Interviewer: The starting design is an antibody Fv with these chains: VH: QVQLVQSGAEVKKPGSSVKVSCKASGYTSRAYSISWVRQAPGQGLEYLGYILIRADFSNYNDKFKGRVTITADKSTSTAYMELSSLRSEDTAVYYCARGRYYYFLDPADVWGQGTMVTVSS VL: DVVMTQSPLSLPVTLGQPASISCRSSQSDLLSDLISFLYWFQQRPGQSPRRLIYKTSNRDSGVPDRFSGSGSGTDFTLKISRVEAEDVGVYYCMQSLLGRATFGQGTKLEIK

Its target is a lipoyl-binding domain-containing protein from the Bacteroidota/Chlorobiota group: MLEKDKTLRNFTIGGIYYKTSLTNKFKNREPYEEPNTNLVKAFIPGTIVEIKVKHGQKVLEGEPLLLLEAMKMRNIIIAPKDARIKKLWVKVNDLVSRNQLLIELY

Backbone model:
Amino acid sequence: MLEKDKTLRNFTIGGIYYKTSLTNKFKNREPYEEPNTNLVKAFIPGTIVEIKVKHGQKVLEGEPLLLLEAMKMRNIIIAPKDARIKKLWVKVNDLVSRNQLLIELY
Amino acid sequence: QVQLVQSGAEVKKPGSSVKVSCKASGYTSRAYSISWVRQAPGQGLEYLGYILIRADFSNYNDKFKGRVTITADKSTSTAYMELSSLRSEDTAVYYCARGRYYYFLDPADVWGQGTMVTVSS
Amino acid sequence: DVVMTQSPLSLPVTLGQPASISCRSSQSDLLSDLISFLYWFQQRPGQSPRRLIYKTSNRDSGVPDRFSGSGSGTDFTLKISRVEAEDVGVYYCMQSLLGRATFGQGTKLEIK
Repeated sequence: MLEKDKTLRNFTIGGIYYKTSLTNKFKNREPYEEPNTNLVKAFIPGTIVEIKVKHGQKVLEGEPLLLLEAMKMRNIIIAPKDARIKKLWVKVNDLVSRNQLLIELY
Repeated sequence: QVQLVQSGAEVKKPGSSVKVSCKASGYTSRAYSISWVRQAPGQGLEYLGYILIRADFSNYNDKFKGRVTITADKSTSTAYMELSSLRSEDTAVYYCARGRYYYFLDPADVWGQGTMVTVSS
Repeated sequence: DVVMTQSPLSLPVTLGQPASISCRSSQSDLLSDLISFLYWFQQRPGQSPRRLIYKTSNRDSGVPDRFSGSGSGTDFTLKISRVEAEDVGVYYCMQSLLGRATFGQGTKLEIK
């Protein structure tokens, strides 16, 4: 498995996709676009250890959604904004790939 | 703006514990983290771990497994780092640092002033 | 765990000349993109560290444009285009992948 890198790819991690692409070249046009935070994706491959939410549940920014284990390290995935859980695409013990959709918000 | 103010210097004996506080003031995002970093005299920076206060989730450097505990009090916006079973090599300045957490840790955009912990007989 | 190795560890520079600091990650087959997890910090004498560069190449607010970061894969660089007296201090790279951050050893920049 190879790293795909990127200064260019930082736009898909951390919910900041469009932040860095709106530099001096575009300053006379429009502000940068906010990332689509309704799609919660895996930033690394791993195993779903725990899911802390269910369909329809209201969540506030910063609240826990699930635990993803990669290389024996547990990583908590938190809500990027106030939202409700639209759909859970994964279950406990699923092996997930980088950029795989985990949770959909609305 | 956000400021992190840490508790004062401490002198400790080997085998004891120390608990350092870090109070955040100013703008408060609910998705922020507090990380703890130490620096022994004349040495580089060493990461201890972090806490996500809203999620009540902590993660630690394995080097300190079983000796470090990072906690927080949401009502006072204060994070704490406790290091137990102190040794002379734990003598260091201990820093807290704020970061953001969206999918992964984005650490350390604001730093506290540091807390000197001296461990000596 | 990921080891971050900086080079050089000591960097004497003439005022007004460029400086370049290298940072290499021990992780050669990454599960994720290291570019989004690579940071640079400056620690002036007697001060707390200050973040300069986040996510490889993005300057923090208030950081002069003479500082720039670049890199990909496992190899990253901090450049100062024209060193000024205020740039004296120790520079650290850091990766934050896998929820566990690690720092490089530091590069001490001095005016010669």

How does the antibody sit?

Designer: Heavy CDR-H2 and CDR-H3 meet the target strand around I76, where heavy N59 and Y101 hydrogen-bond to the backbone and heavy F57 rests against nonpolar side chains. Heavy R30 forms a salt bridge with target D82, while the light chain reaches target I13, I44, M71 and M73. Numbering runs sequentially along each chain. All structures and binding outcomes here are computed, not measured.

Interviewer: What does light S36M do?

Designer: The mutant ranks about the same, so the starting design remains the template, the best so far on which mutations are made. Serine grazes target I13, whereas methionine lies against target Y18. The pose shifts, and lost contacts from heavy A31 to target E61 and heavy F104 to target F43 may offset that gain.

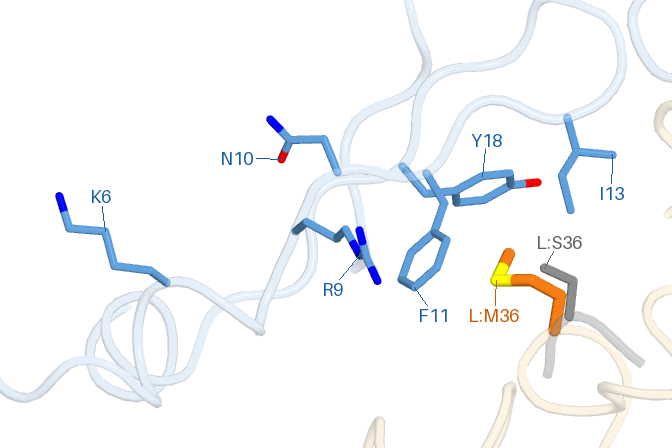
Light S36M is shown near target I13 and Y18, with the old side chain gray, the new one orange and target residues blue. Dashes in these pictures mark polar contacts in a single prediction; some don't hold up in repeat predictions, and the text doesn't count them.

Interviewer: And heavy L52V with heavy F104D?

Designer: This mutant ranks better and becomes the template. Valine settles against target I76 and I78, which leucine only brushes. Aspartate gives up phenylalanine's packing on target I13, G14 and F43, keeping a faint touch on F43. In the shifted pose, heavy R30 gains a backbone hydrogen bond to target E61. The smaller side chains may allow a closer seating, but neither mutation can be credited alone.

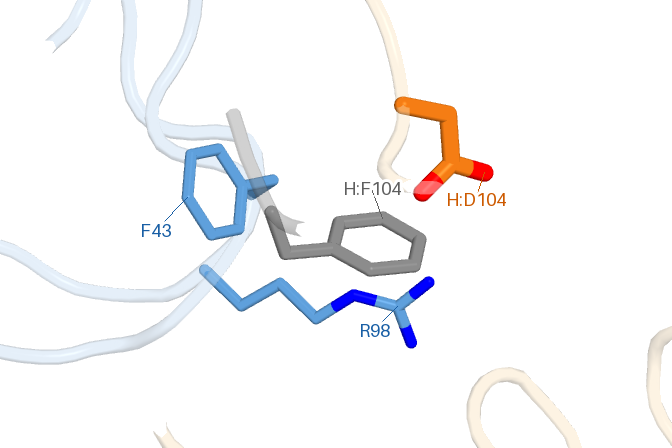
Heavy F104D is shown near target F43 and R98, with the old binder laid onto the new pose.

Interviewer: How about heavy A55H with heavy R100W?

Designer: They are predicted to weaken binding greatly, so the template stays. Heavy A55 fits against target P64 and I76, while heavy R100 just reaches target Y32. The mutant cannot be placed reliably. Histidine may crowd alanine's spot, though the bulky tryptophan could also be responsible.

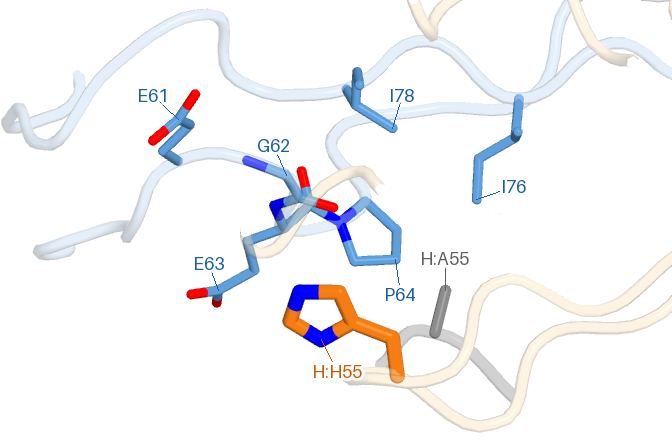
Heavy A55H is shown with target P64, I76 and I78.

Interviewer: What comes of heavy N59W with heavy Y103H?

Designer: The mutant ranks worse and is set aside. Tryptophan keeps the contact with target M73 but loses asparagine's hydrogen bond to the target R74 backbone. Histidine skims target F43, where tyrosine had leaned on target P35. Either loss could matter, as could the vanished bond from heavy R30 to target E61.

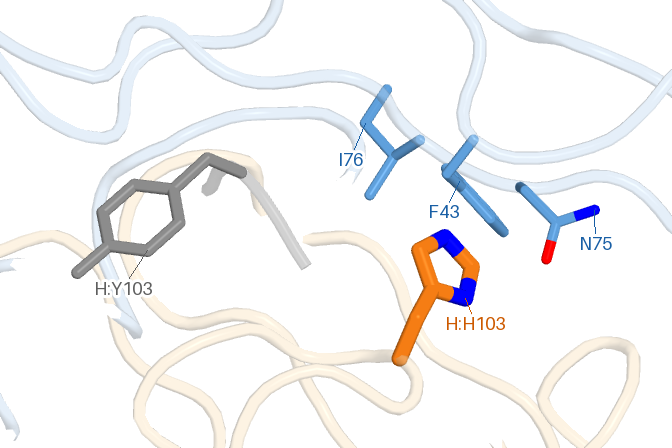
Heavy Y103H is shown near target F43, N75 and I76, with the old binder overlaid on the new pose.

Interviewer: And light D29L?

Designer: It is predicted to diminish binding and is not kept. Neither residue holds a steady contact with the target, but the pose moves and light S36 loses a hydrogen bond to target R98. The effect may be indirect, perhaps through the shape of CDR-L1.

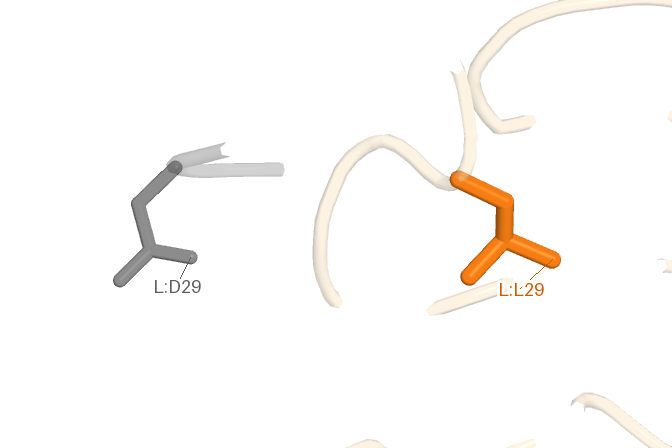
Light D29L is shown with the old binder laid onto the new pose and no target residue close enough to draw.

Interviewer: What happens with heavy Y101I?

Designer: It ranks worse, leaving the template unchanged. Tyrosine spans target F43, I76 and I78 and hydrogen-bonds to the I76 backbone. Isoleucine retains only I78, and hydrogen bonds to target E61 and R98 disappear elsewhere. Being hydrophobic seems insufficient here without tyrosine's reach and hydroxyl.

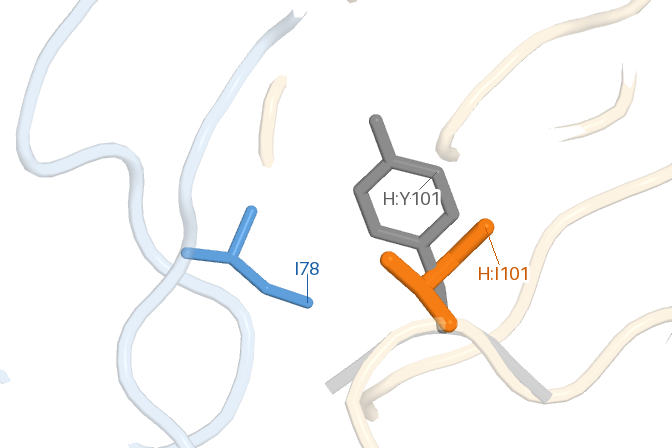
Heavy Y101I is shown beside target I78, with the old binder overlaid on the new pose.

Interviewer: What about heavy R54Q with heavy L105P?

Designer: The pair is predicted to strengthen binding, and both join the template. Glutamine stays against target G62 but drops arginine's salt bridge to target E63 and hydrogen bond to the E61 backbone. Proline meets target F43, whereas leucine had no stable partner. A salt bridge from light D33 to target R98 also goes. Proline's packing and rigidity may outweigh these losses, although its contribution is not isolated.

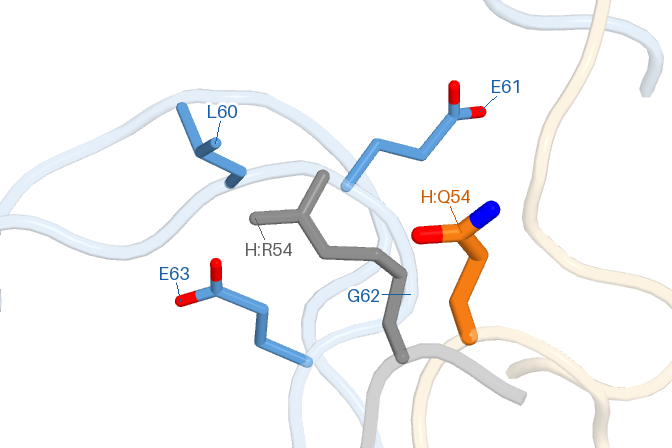
Heavy R54Q is shown with target L60, E61, G62 and E63.

Interviewer: How does heavy A31H with light F37D fare?

Designer: It ranks far worse and is discarded. Heavy A31 lightly touches target E61 and I78, and light F37 lies against target I44 and R98. No dependable pose emerges for the mutant. Replacing a ring with a charge beside isoleucine could be costly, and histidine may also fit poorly.

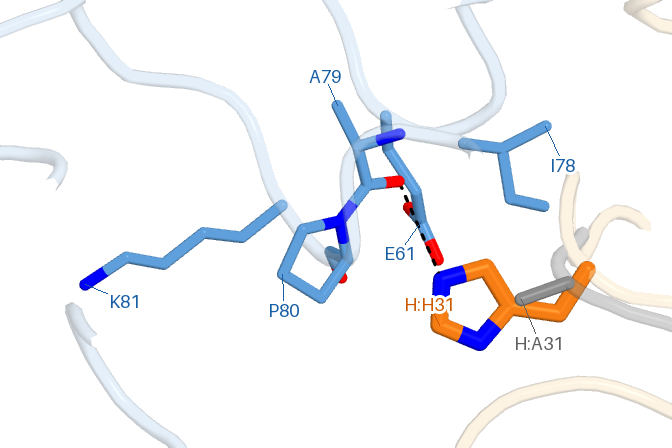
Heavy A31H is shown near target E61, I78 and P80.

Interviewer: And heavy A31R with light R100N?

Designer: These mutations are predicted to weaken binding, so neither is kept. Heavy R31 reaches much further than alanine, packing against target E61, I78 and P80, with a salt bridge to E61 and a hydrogen bond to the P80 backbone. However, light N100 nearly lets go of target M73, and heavy R30, F57 and Y102 lose contacts. The new interactions may come at the expense of more useful ones.

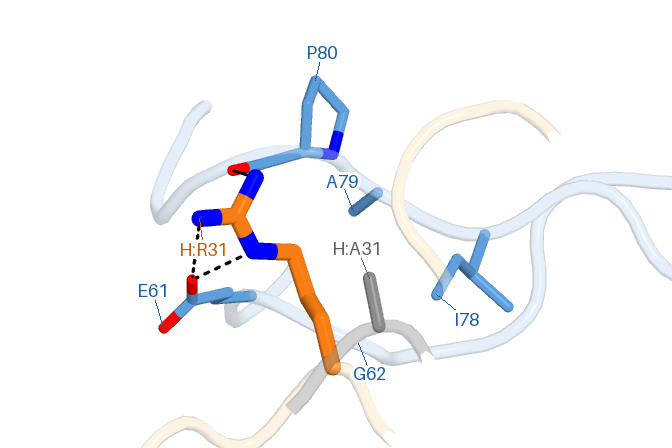
Heavy A31R is shown with target E61, I78 and P80.

Interviewer: What do heavy Q54D and heavy F57T do together?

Designer: They are predicted to diminish binding sharply, and the template holds. Heavy Q54 rests on target G62, and heavy F57 covers target L67, R74, N75 and I76. The mutant's pose is uncertain, but threonine is probably too small for that surface, and aspartate may be repelled by target E61 and E63.

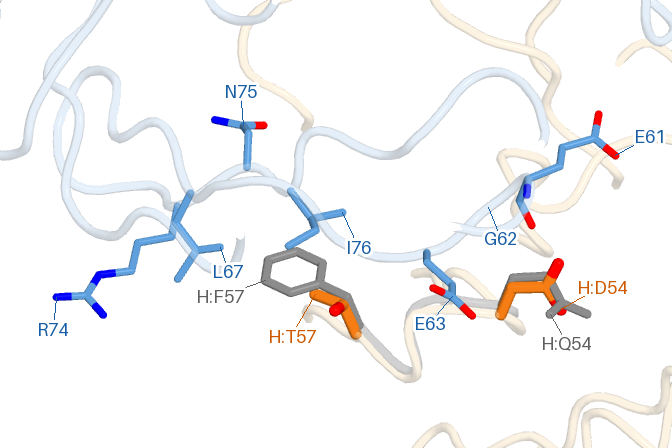
Heavy F57T and Q54D are shown near target E61, E63, L67 and I76, with the mutant laid onto the earlier pose.

Interviewer: What about light I35L?

Designer: The ranking is essentially unchanged, and the template keeps isoleucine. Although the pose shifts, neither side chain engages the target steadily, which fits a neutral exchange of similar residues.

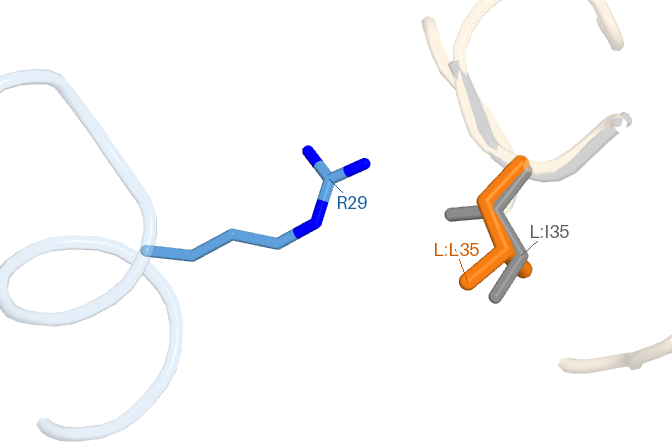
Light I35L is shown near target R29, with the old binder overlaid on the new pose.

Interviewer: And heavy R30E with heavy Y50A?

Designer: That mutant ranks far worse and is dropped. Heavy R30 forms salt bridges with target E61 and D82, so glutamate would plausibly turn attraction into repulsion. Heavy Y50 only grazes target N75, but its ring may support the neighboring loops. Without a trustworthy pose, both explanations are tentative.

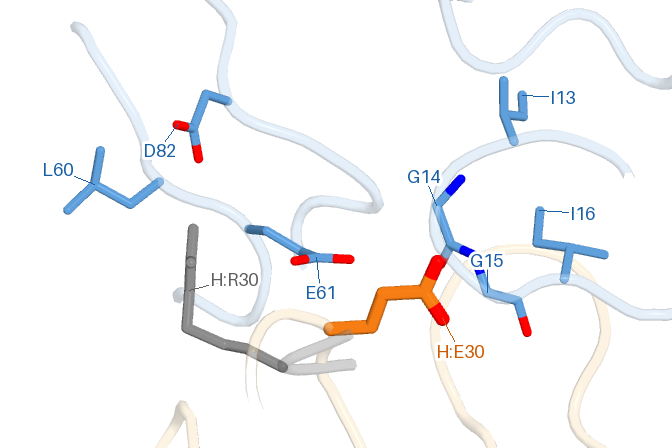
Heavy R30E is shown near target E61 and D82, with the mutant laid onto the earlier pose.

Interviewer: How about heavy Q54I with heavy D104L?

Designer: It ranks worse, so the template stands. Isoleucine touches target G62 as glutamine does. Leucine finds target F43, whereas aspartate has no steady contact in this template. Heavy Y103 moves from target P35 to F43 and I77, heavy P105 loses target F43, and light F37 loses target I44. The added hydrophobic bulk may simply displace existing packing.

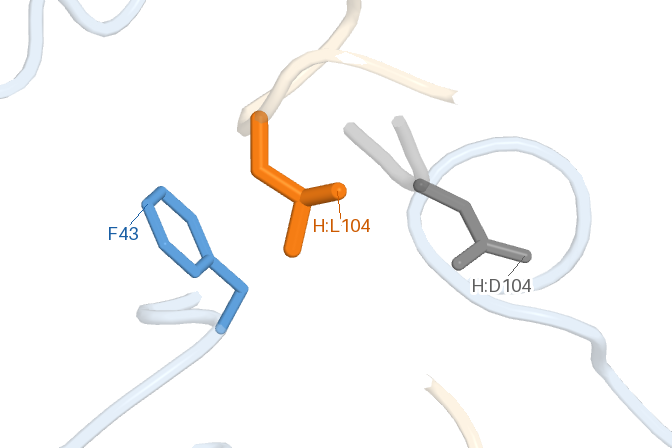
Heavy D104L is shown beside target F43, with the old binder overlaid on the new pose.

Interviewer: What does heavy S29G do?

Designer: It is predicted to boost binding and enters the template. Glycine gives up serine's hydrogen bond to target E61 and hardly touches it. As the pose adjusts, heavy Y102 packs against and hydrogen-bonds to that glutamate, while heavy Y103 leaves target P35 and bonds to the target T37 backbone. Removing the side chain may free target E61 for CDR-H3.

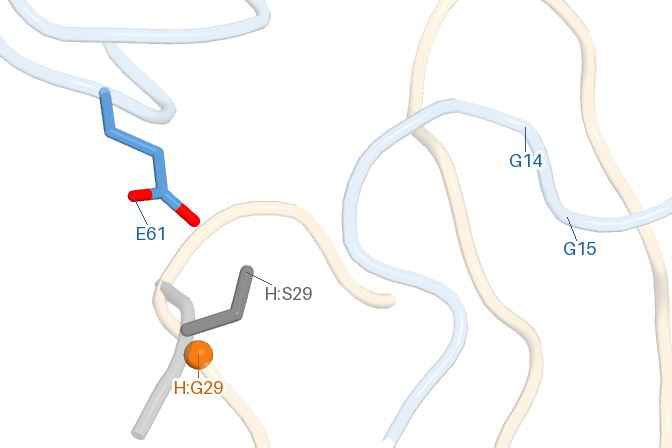
Heavy S29G is shown with target G14, G15 and E61.

Interviewer: And heavy R30K with heavy Y101E?

Designer: They are predicted to weaken binding severely and are not adopted. In the template, heavy R30 holds target E61, and heavy Y101 covers target I76 and I78 while bonding to the I76 backbone. The mutant has no reliable placement. Lysine preserves the positive charge, so glutamate on a nonpolar patch is the likelier cause, though the pair leaves that open.

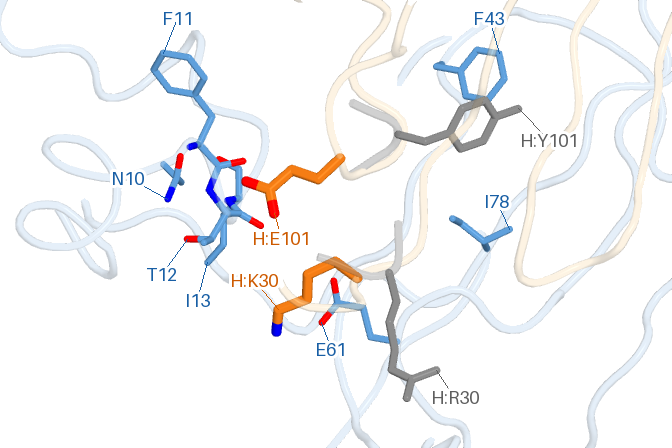
Heavy Y101E and R30K are shown near target F43, E61 and I78, with the mutant laid onto the earlier pose.

Interviewer: What about heavy A55F with heavy D104T?

Designer: The mutant ranks far worse, and the template is retained. Heavy A55 sits against target P64, and heavy D104 now contacts target F43. Where their replacements sit is unresolved. As with heavy A55H, a ring may be too large for the space, but both mutants carry another mutation.

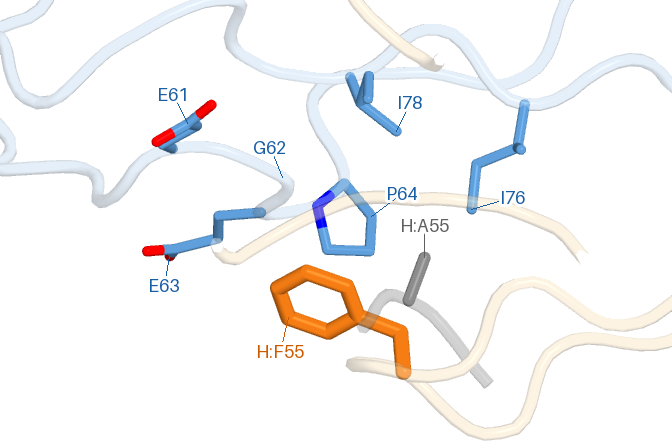
Heavy A55F is shown with target P64, I76 and I78.

Interviewer: Which design is best overall?

Designer: The one carrying heavy S29G, L52V, R54Q, F104D and L105P, with the light chain unchanged. It ranks far better than the start, and its predicted interface is confident. Its sequence is: VH: QVQLVQSGAEVKKPGSSVKVSCKASGYTGRAYSISWVRQAPGQGLEYLGYIVIQADFSNYNDKFKGRVTITADKSTSTAYMELSSLRSEDTAVYYCARGRYYYDPDPADVWGQGTMVTVSS VL: DVVMTQSPLSLPVTLGQPASISCRSSQSDLLSDLISFLYWFQQRPGQSPRRLIYKTSNRDSGVPDRFSGSGSGTDFTLKISRVEAEDVGVYYCMQSLLGRATFGQGTKLEIK

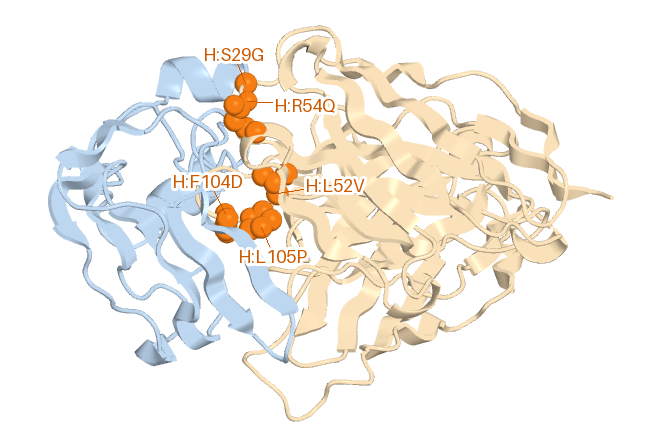
The whole final complex is shown with the target pale blue, the binder pale orange and side chains that differ from the start as orange spheres.

Interviewer: So what does this target want from a binder?

Designer: The predictions favor nonpolar cover over target I76 and I78, combined with hydrogen bonds to that strand's backbone. Heavy Y101 does both and has the most direct support. Aromatic heavy F57 and compact heavy V52 add packing, and polar heavy N59 bonds to target R74.

Around acidic target E61, they favor positive heavy R30, glycine at heavy 29 and a hydrogen-bonding tyrosine at heavy 102, with small residues at heavy 31 and 55 and neutral, polar heavy Q54. Heavy D104 and P105 meet target F43, aromatic light F37 covers target I44 and R98, and long light R100 reaches target M73.

They argue against negative charge near target E61 or on the nonpolar patches, bulk at heavy 31 or 55, leucine at light 29, and new contacts that dislodge established ones. Most of these preferences come from paired mutations, so they are less certain for any single position.